# Editing a nanobody against a DUF6894 domain-containing protein

The target is a DUF6894 domain-containing protein from Alphaproteobacteria.

Target sequence: MPRYYFDIDDIEKRPDDEGEELEGLNAARIHAVTLSGELLKNFPDRFWSVGQWNVSCRDETGLILFVLHFFAQEAPAMGIPRGQAHERP

Starting nanobody, numbered sequentially along the chain: QVQLQESGGGLVQAGGSLRLSCAASGNSIRGFLVGWYRQAPGKEREFVAGIYHGYTSYADSVKGRFTISRDNAKNTVYLQMNSLKPEDTAVYYCAAFDIRSAEYYWGQGTQVTVSS

Modelled complex:
């Protein structure tokens, strides 16, 4: 089976040295989504502190096959930091 | 099927240390997302620390004091808890998430009590 590596990049760069043997690219995509979902579920506060983070999938040659990006963008109505626009007369 | 058994809990004074172990049997938990969770009386269960391969992450409330680690040869995950506070008093649960099947396996929990 091909081996795929899932690099999680938030604050700390730590490449995946272990990897997973998966049946193919579609299985790697599902693995990345499932892993990312559980990480997000466990760290809701961290997500807002960091602002964004990524999960990258590499093959055995080191080629990046895809990247999942997770980020938030606030709506324009909230462009002024909360509490400042209405706390100053 | 995976079965998890926590150990290492107990009574300790504030400022003290404990090391929790989560021993897995039935199958290897290498490649699983493994975490420690805790639940204090009257509160919801909360995430404490997690490990996937070499990646580790921590709740803000324990960062710098707790360390999660894994020994694949022993099929065991550890939580080293230093500088313990009364607020850390809870039942601590180990959970292993098999990413391939999207199934969770939970331990029975171990009590940690930190006295003033």
């Amino acid at each position: 089976m091909p081996r795929y590596y899932f690099d999680i990049d938030d604050i700390e760069k730590r490449p995946d040295d272990e990897g997973e043997e998966l049946e193919g690219l579609n299985a790697a995509r599902i693995h990345a989504v499932t892993l990312s979902g559980e990480l997000l579920k466990n760290f809701p506060d961290r997500f807002w502190s960091v602002g964004q983070w990524n999960v990258s999938c590499r093959d055995e040659t080191g080629l990046i096959l895809f990247v999942l990006h997770f980020f938030a963008q606030e709506a324009p109505a909230m462009g002024i930091p909360r509490g400042q626009a209405h706390e100053r007369p | 099927q995976v079965q998890l058994q926590e150990s290492g809990g107990g009574l300790v004074q504030a400022g003290g240390s404990l090391r929790l172990s989560c021993a897995a049997s039935g199958n290897s938990i290498r490649g699983f997302l493994v975490g420690w969770y805790r639940q204090a009386p009257g509160k919801e269960r909360e995430f404490v620390a997690g490990i996937y391969h070499g990646y580790t992450s921590y709740a803000d409330s324990v960062k710098g004091r707790f360390t999660i680690s894994r020994d694949n040869a022993k099929n065991t995950v550890y939580l080293q808890m230093n500088s313990l506070k009364p607020e850390d008093t809870a039942v601590y649960y180990c959970a292993a998430f098999d990413i391939r099947s999207a199934e969770y396996y939970w331990g029975q929990g171990t009590q940690v009590t930190v006295s003033s």

The structures and binding effects described here, however plausible, are computed predictions and have not been measured.

## Step 1: G31S and H53R

In the binder's CDR1, G31 grazes target E20. In CDR2, H53 lies against the target loop at D16, E18, G19 and E20, hydrogen-bonding to D16 and E20. Predicted recognition of the target is poorer than with the parent sequence, here the starting design. No reliable pose emerges. Arginine complements the loop's charge but may fit it less well, though either edit could be responsible.

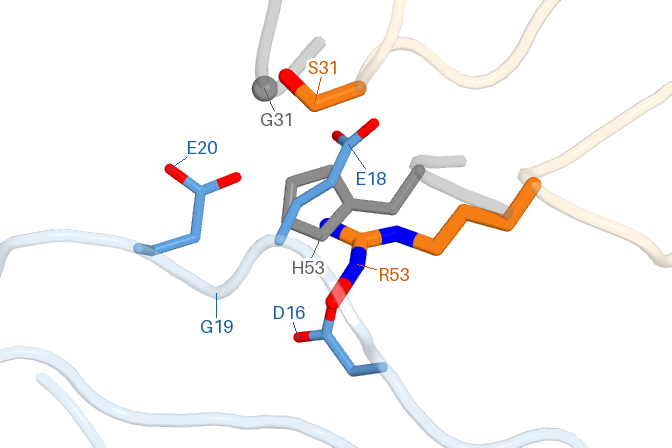
H53R and G31S near target D16, E18, G19 and E20, with old side chains gray, new ones orange and target residues blue. In every panel, a dashed line is a polar contact in that particular model; the description keeps to bonds found in a majority of the models.

## Step 2: R30K and G31P

Binder R30, in CDR1, forms a salt bridge with target E18 and sits near the like-charged target R3; G31 brushes target E20. Per the model, the pair probably lowers affinity sharply. The complex cannot be placed with confidence. Lysine keeps the charge, so I would suspect proline's restriction of the backbone, without being able to separate the two.

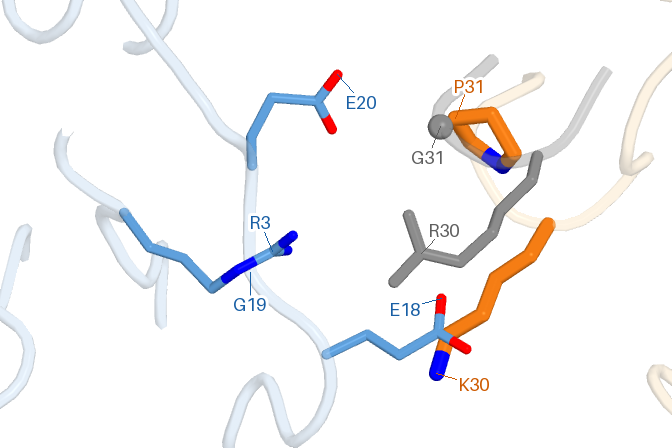
R30K and G31P with target R3, E18, G19 and E20.

## Step 3: Y52S and Y55L

Both binder tyrosines belong to CDR2. Y52 hydrogen-bonds to H31 and rests on L35 of the target helix, while Y55 contacts target I8 and hydrogen-bonds to D10. Predicted engagement wanes greatly, leaving no dependable pose. Giving up two rings and their hydrogen bonds together probably costs too much of the interface.

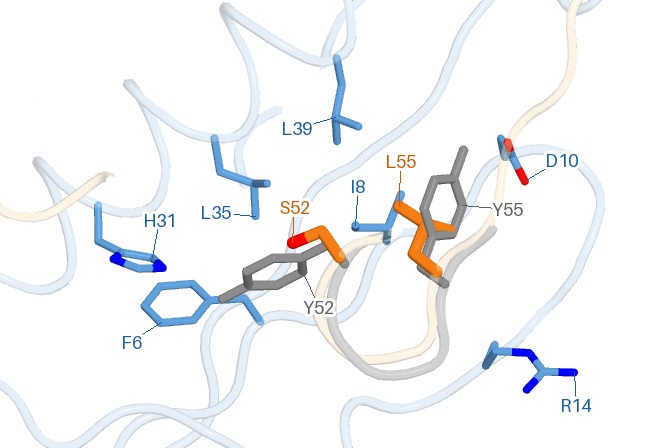
Y52S and Y55L laid onto the earlier pose, with target I8, D10, H31 and L35.

## Step 4: Y55N

This edit changes binder Y55 alone, the partner of target I8 and D10. Modelled binding is diminished. N55 still reaches I8 on the target strand, but the hydrogen bond to D10 is gone. Tyrosine seems to have the length to serve both.

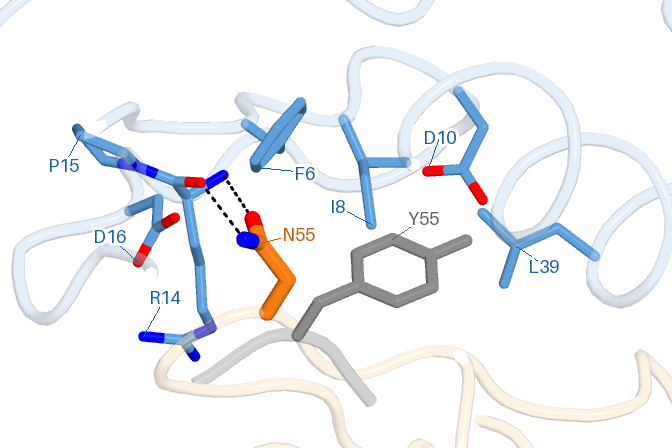
Y55N with target F6, I8, D10 and R14.

## Step 5: I99H

Binder I99, in CDR3, sits against H31, T34 and L35 of the target helix. I99H makes for a much worse binder in the prediction, with no settled pose. A flat, polar imidazole is probably a poor substitute for a branched hydrocarbon on this patch.

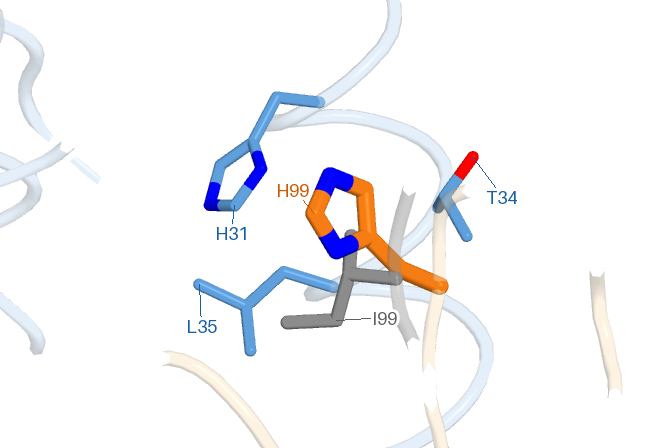
I99H with target H31, T34 and L35.

## Step 6: Y52R

Here only binder Y52 changes, the residue that bonds to target H31 and covers L35. Predicted recognition is far poorer than with the parent sequence, and the pose is uncertain. Arginine can donate hydrogen bonds, but its flexible, charged side chain presumably cannot replace a rigid ring against leucine.

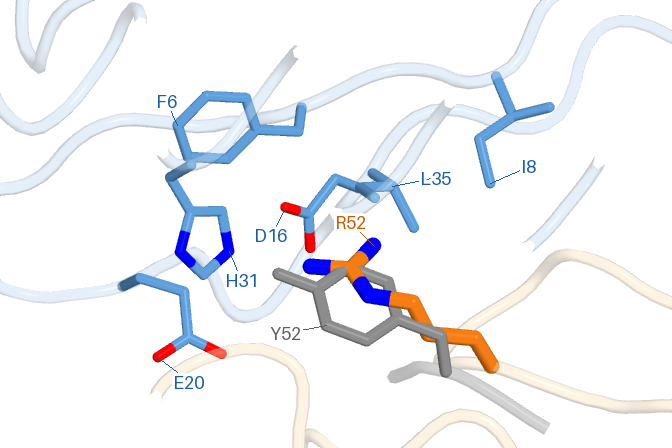
Y52R with target E20, H31 and L35.

## Step 7: Y55L and Y104L

Binder Y55 contacts target I8 and D10, while Y104 in CDR3 lies against target E38 and hydrogen-bonds to it. Per the model, the two leucines probably lower affinity a great deal. There is no trustworthy pose. Leucine cannot hydrogen-bond to either carboxylate, a plausible cost at both sites.

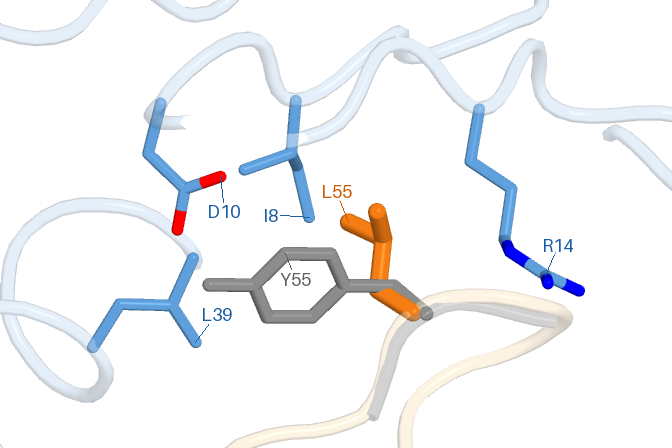
Y55L laid onto the earlier pose, with target I8, D10, R14 and L39.

## Step 8: Y58D

Binder Y58, in CDR2, makes only glancing contact with target R46. Predicted engagement persists essentially unchanged, and the parent sequence stays. D58 just skims target F43 and forms no salt bridge with R46, suggesting a position too peripheral to matter much.

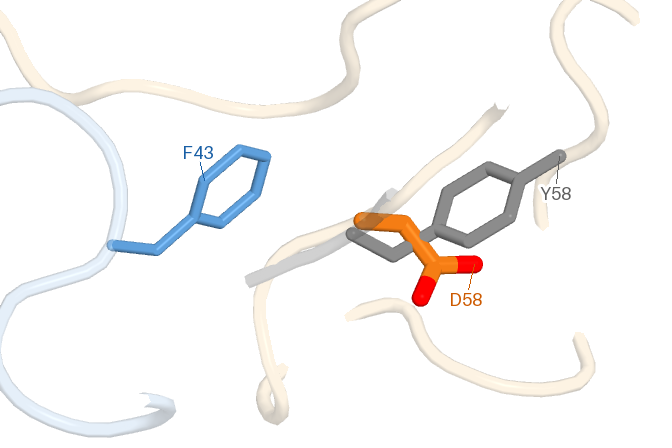
Y58D with target F43.

## Step 9: Y52H and F97V

Binder Y52 meets target H31 and L35, and F97 in CDR3 covers T34 and E38 on the same helix. Computed binding is greatly diminished, without a convincing pose. Both replacements are smaller and may leave the helix poorly covered, but their shares are unknown.

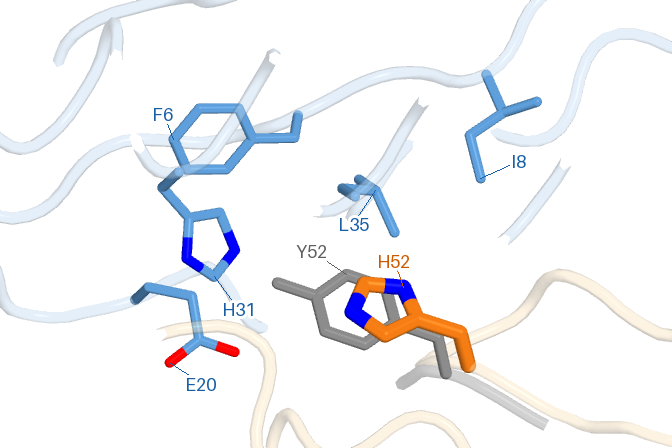
Y52H with target E20, H31 and L35.

## Step 10: G54H and I99Y

Binder G54, in CDR2, makes a backbone hydrogen bond with target R14, and I99 contacts target H31, T34 and L35. Together the edits make for a far worse predicted binder, whose placement is unresolved. Added bulk could crowd either site; the earlier I99H result makes position 99 a reasonable suspect.

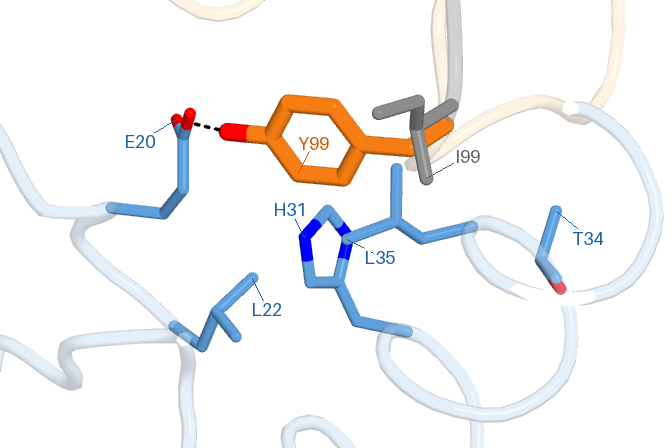
I99Y with target L22, H31, T34 and L35.

## Step 11: H53R

Now binder H53, which lines the acidic target loop and bonds to D16 and E20, is replaced by itself. Predicted recognition is poorer than with the parent sequence, again without a reliable pose. This edit could therefore account for step 1. The loop appears to favor histidine's compact shape and hydrogen-bond geometry over a longer cation.

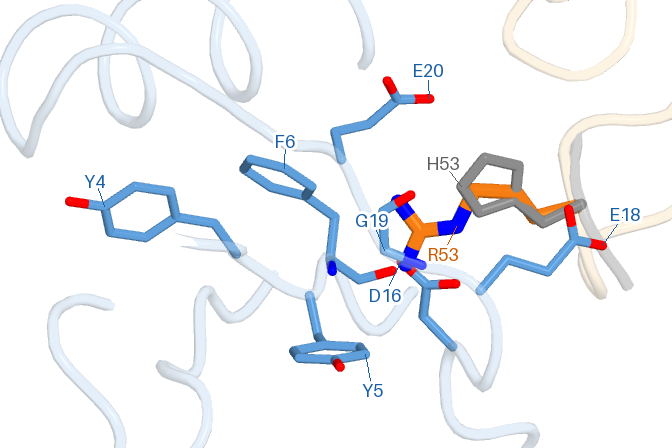
H53R laid onto the earlier pose, with target D16, E18, G19 and E20.

## Step 12: S57I

Binder S57, in CDR2, rests against target F43. Per the model, S57I probably boosts affinity, and it joins the parent sequence. I57 keeps F43 and also reaches target R46 and W53. The likely gain is extra nonpolar contact with two aromatic rings and perhaps the arginine's hydrocarbon stem.

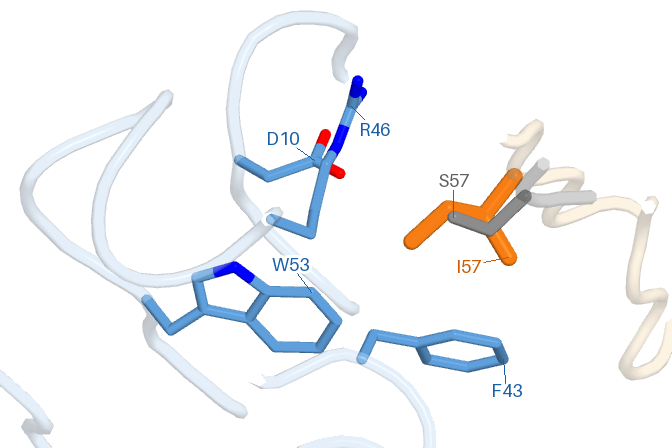
S57I with target F43, R46 and W53.

## Step 13: H53R and G54D

These neighboring binder residues face the target loop, H53 bonding to D16 and E20 and G54 lying near R14. Predicted engagement wanes sharply, and no firm pose is found. H53R is already unfavorable alone; an aspartate beside an acidic loop may add repulsion.

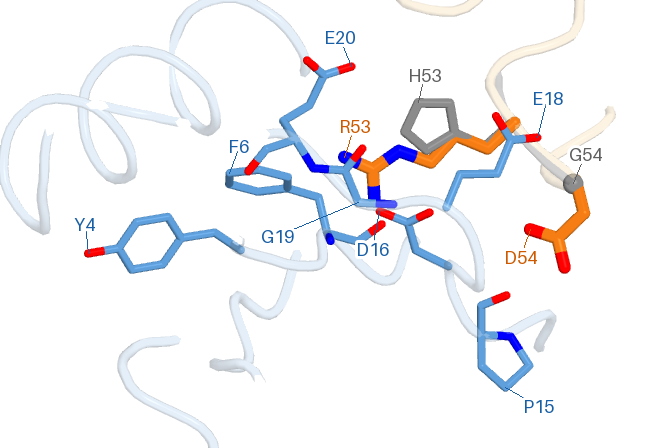
H53R and G54D laid onto the earlier pose, with target P15, D16, E18 and E20.

## Step 14: G31S and L33T

In CDR1, binder G31 grazes target E20, and L33 contacts E38 and L39 on the target helix. Modelled binding is enhanced, so both edits are carried forward. S31 now hydrogen-bonds to E20, while T33 keeps only E38.

Elsewhere, binder Y52, Y55 and Y104 gain hydrogen bonds to target E20, W53 and K41, respectively. Binder F47 loses target F43, and binder R100 loses its salt bridge with E20. The interface seems to resettle around new polar contacts, and neither edit can take sole credit.

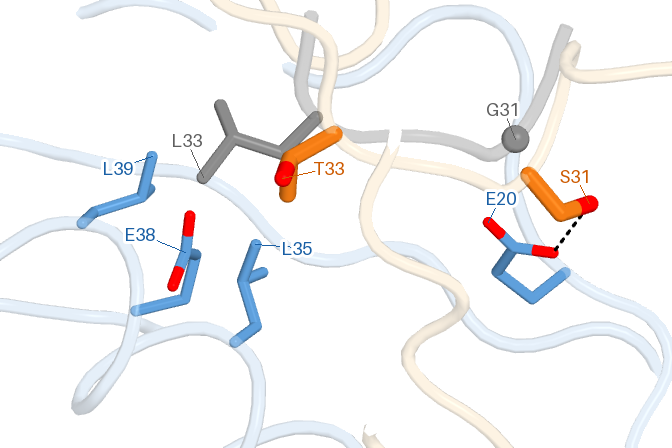
G31S and L33T with target E20, L35, E38 and L39.

## Step 15: A59I and Y104R

Binder A59, in CDR2, has no persistent target contact. Y104 lies against target E38 and hydrogen-bonds to both E38 and K41. The pair makes for a better predicted binder and enters the parent sequence.

R104 forms a salt bridge with E38, although it sits near the positive K41, and a bridge between binder D60 and target R46 disappears. I59 still has no lasting contact. The new charge pair is the natural explanation, but an indirect contribution from I59 remains possible.

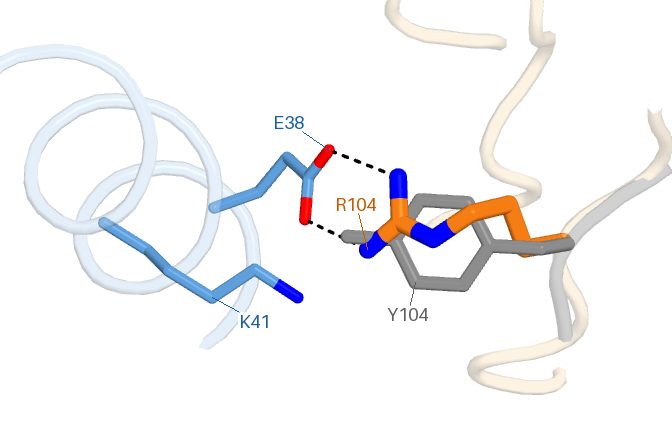
Y104R with target E38 and K41.

## Step 16: I57P and I99K

Binder I57 currently contacts target F43 and R46, and I99 covers target H31, T34 and L35. Predicted recognition is far poorer than with the parent sequence. P57 retains only F43, while K99 keeps all three partners. Binder S31 loses its hydrogen bond to target E20, and binder R100 its bond to the target E21 backbone. Proline may distort CDR2, and lysine brings charge onto a partly nonpolar patch, so touching the same residues need not mean suiting them.

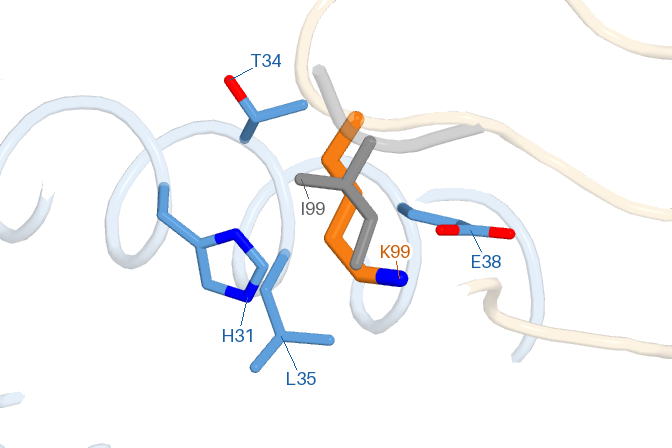
I99K with target H31, T34, L35 and E38.

## Step 17: Y52Q and I99L

Binder Y52 now bonds to target E20 and H31 and rests on L35, sharing the last two with I99. Per the model, these edits probably lower affinity severely, and no credible pose remains. Losing the ring may suffice, given step 6, so we cannot tell whether leucine alone would be tolerated at 99.

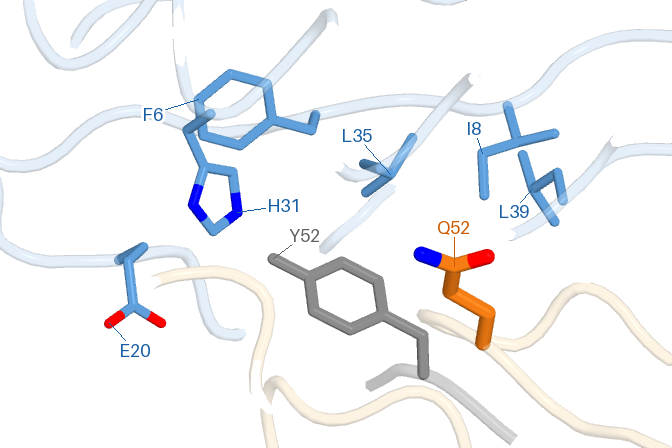
Y52Q with target E20, H31, L35 and L39.

## Step 18: R30S and G54S

Binder R30 forms a salt bridge with target E18 near target R3, while G54 now only brushes target R14 and E18. Predicted engagement holds about level, and neither edit is kept. S30 scarcely reaches E18, and S54 hydrogen-bonds to the backbone of target P15. That bond and relief from R3 may offset the lost bridge, or both positions may contribute little.

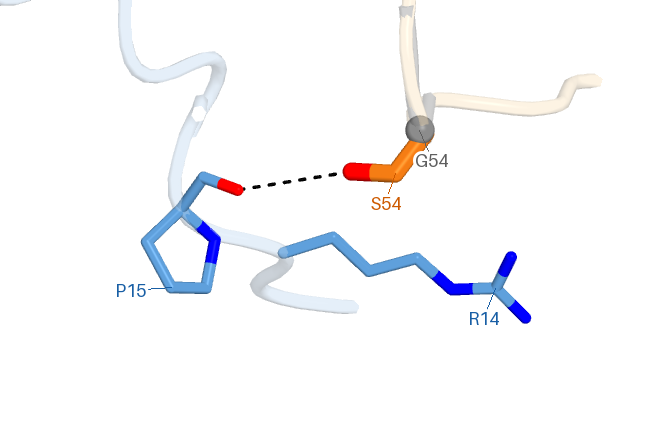
G54S with target R14 and P15.

## Step 19: T33H and Y52H

Binder T33 contacts target E38, and Y52 links target E20, H31 and L35. Computed binding is diminished, so the parent sequence stands. H33 reaches both E38 and L39, and binder I59 picks up target F43. H52 stays on L35 but makes neither of tyrosine's hydrogen bonds, and binder N72 loses its bond to target E18. The missing polar contacts probably outweigh the added packing, though the edits are not separated.

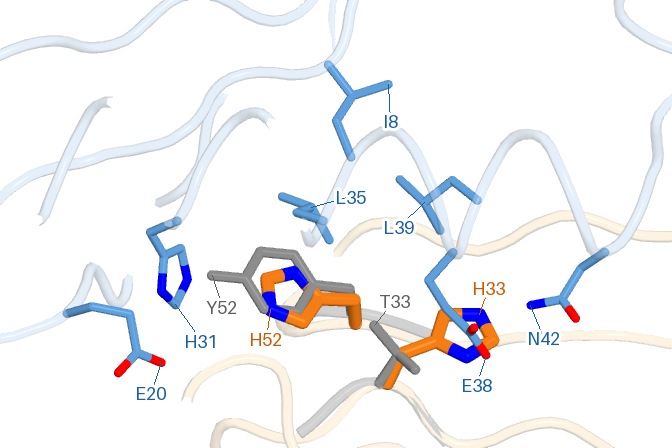
T33H and Y52H with target E20, H31, L35, E38 and L39.

## The resulting design

The best design is the one from step 15, carrying G31S, L33T, S57I, A59I and Y104R. It is predicted to bind far better than the start, with a confidently modelled interface.

Final sequence: QVQLQESGGGLVQAGGSLRLSCAASGNSIRSFTVGWYRQAPGKEREFVAGIYHGYTIYIDSVKGRFTISRDNAKNTVYLQMNSLKPEDTAVYYCAAFDIRSAERYWGQGTQVTVSS

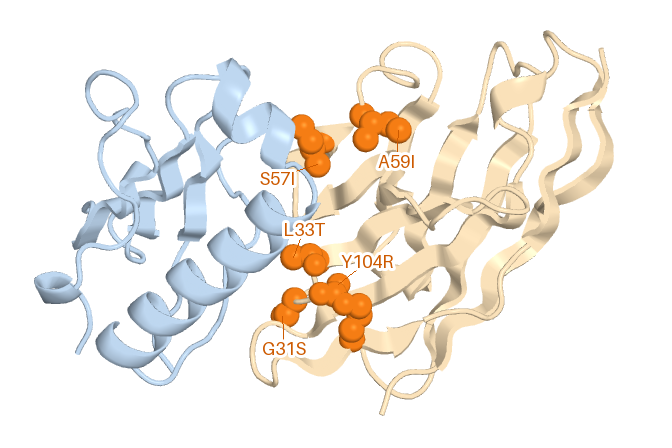
The whole final complex, with the target pale blue, the binder pale orange and side chains that differ from the start as orange spheres.

## What this target wants

Along the target helix, the predictions favor tyrosine at binder position 52, covering L35 while bonding to E20 and H31, and isoleucine at 99 against H31, T34 and L35. Every variant altering either fares worse, though most carry a second edit. Binder F97 and T33 also lie on this helix, and R104 pairs with target E38. In the framework, binder Y37 and F47 meet target N42.

At the acidic target loop, the predictions favor well-placed hydrogen-bond donors: binder H53 for D16 and E20, and S31, gained together with T33, for E20. Binder R30, R70 and N72 engage target E18. Position 55 prefers a tyrosine spanning target I8 and D10, and 57 a hydrophobic side chain such as isoleucine against target F43 and R46, the only gain traced to a single edit.

Binder position 58 looks permissive, as do 30 and 54 when changed to serine together. The predictions argue against arginine at 52 or 53, asparagine at 55 and histidine at 99. Less certainly, they also discourage proline at 31 or 57 and bulky or charged residues at 54 or 99.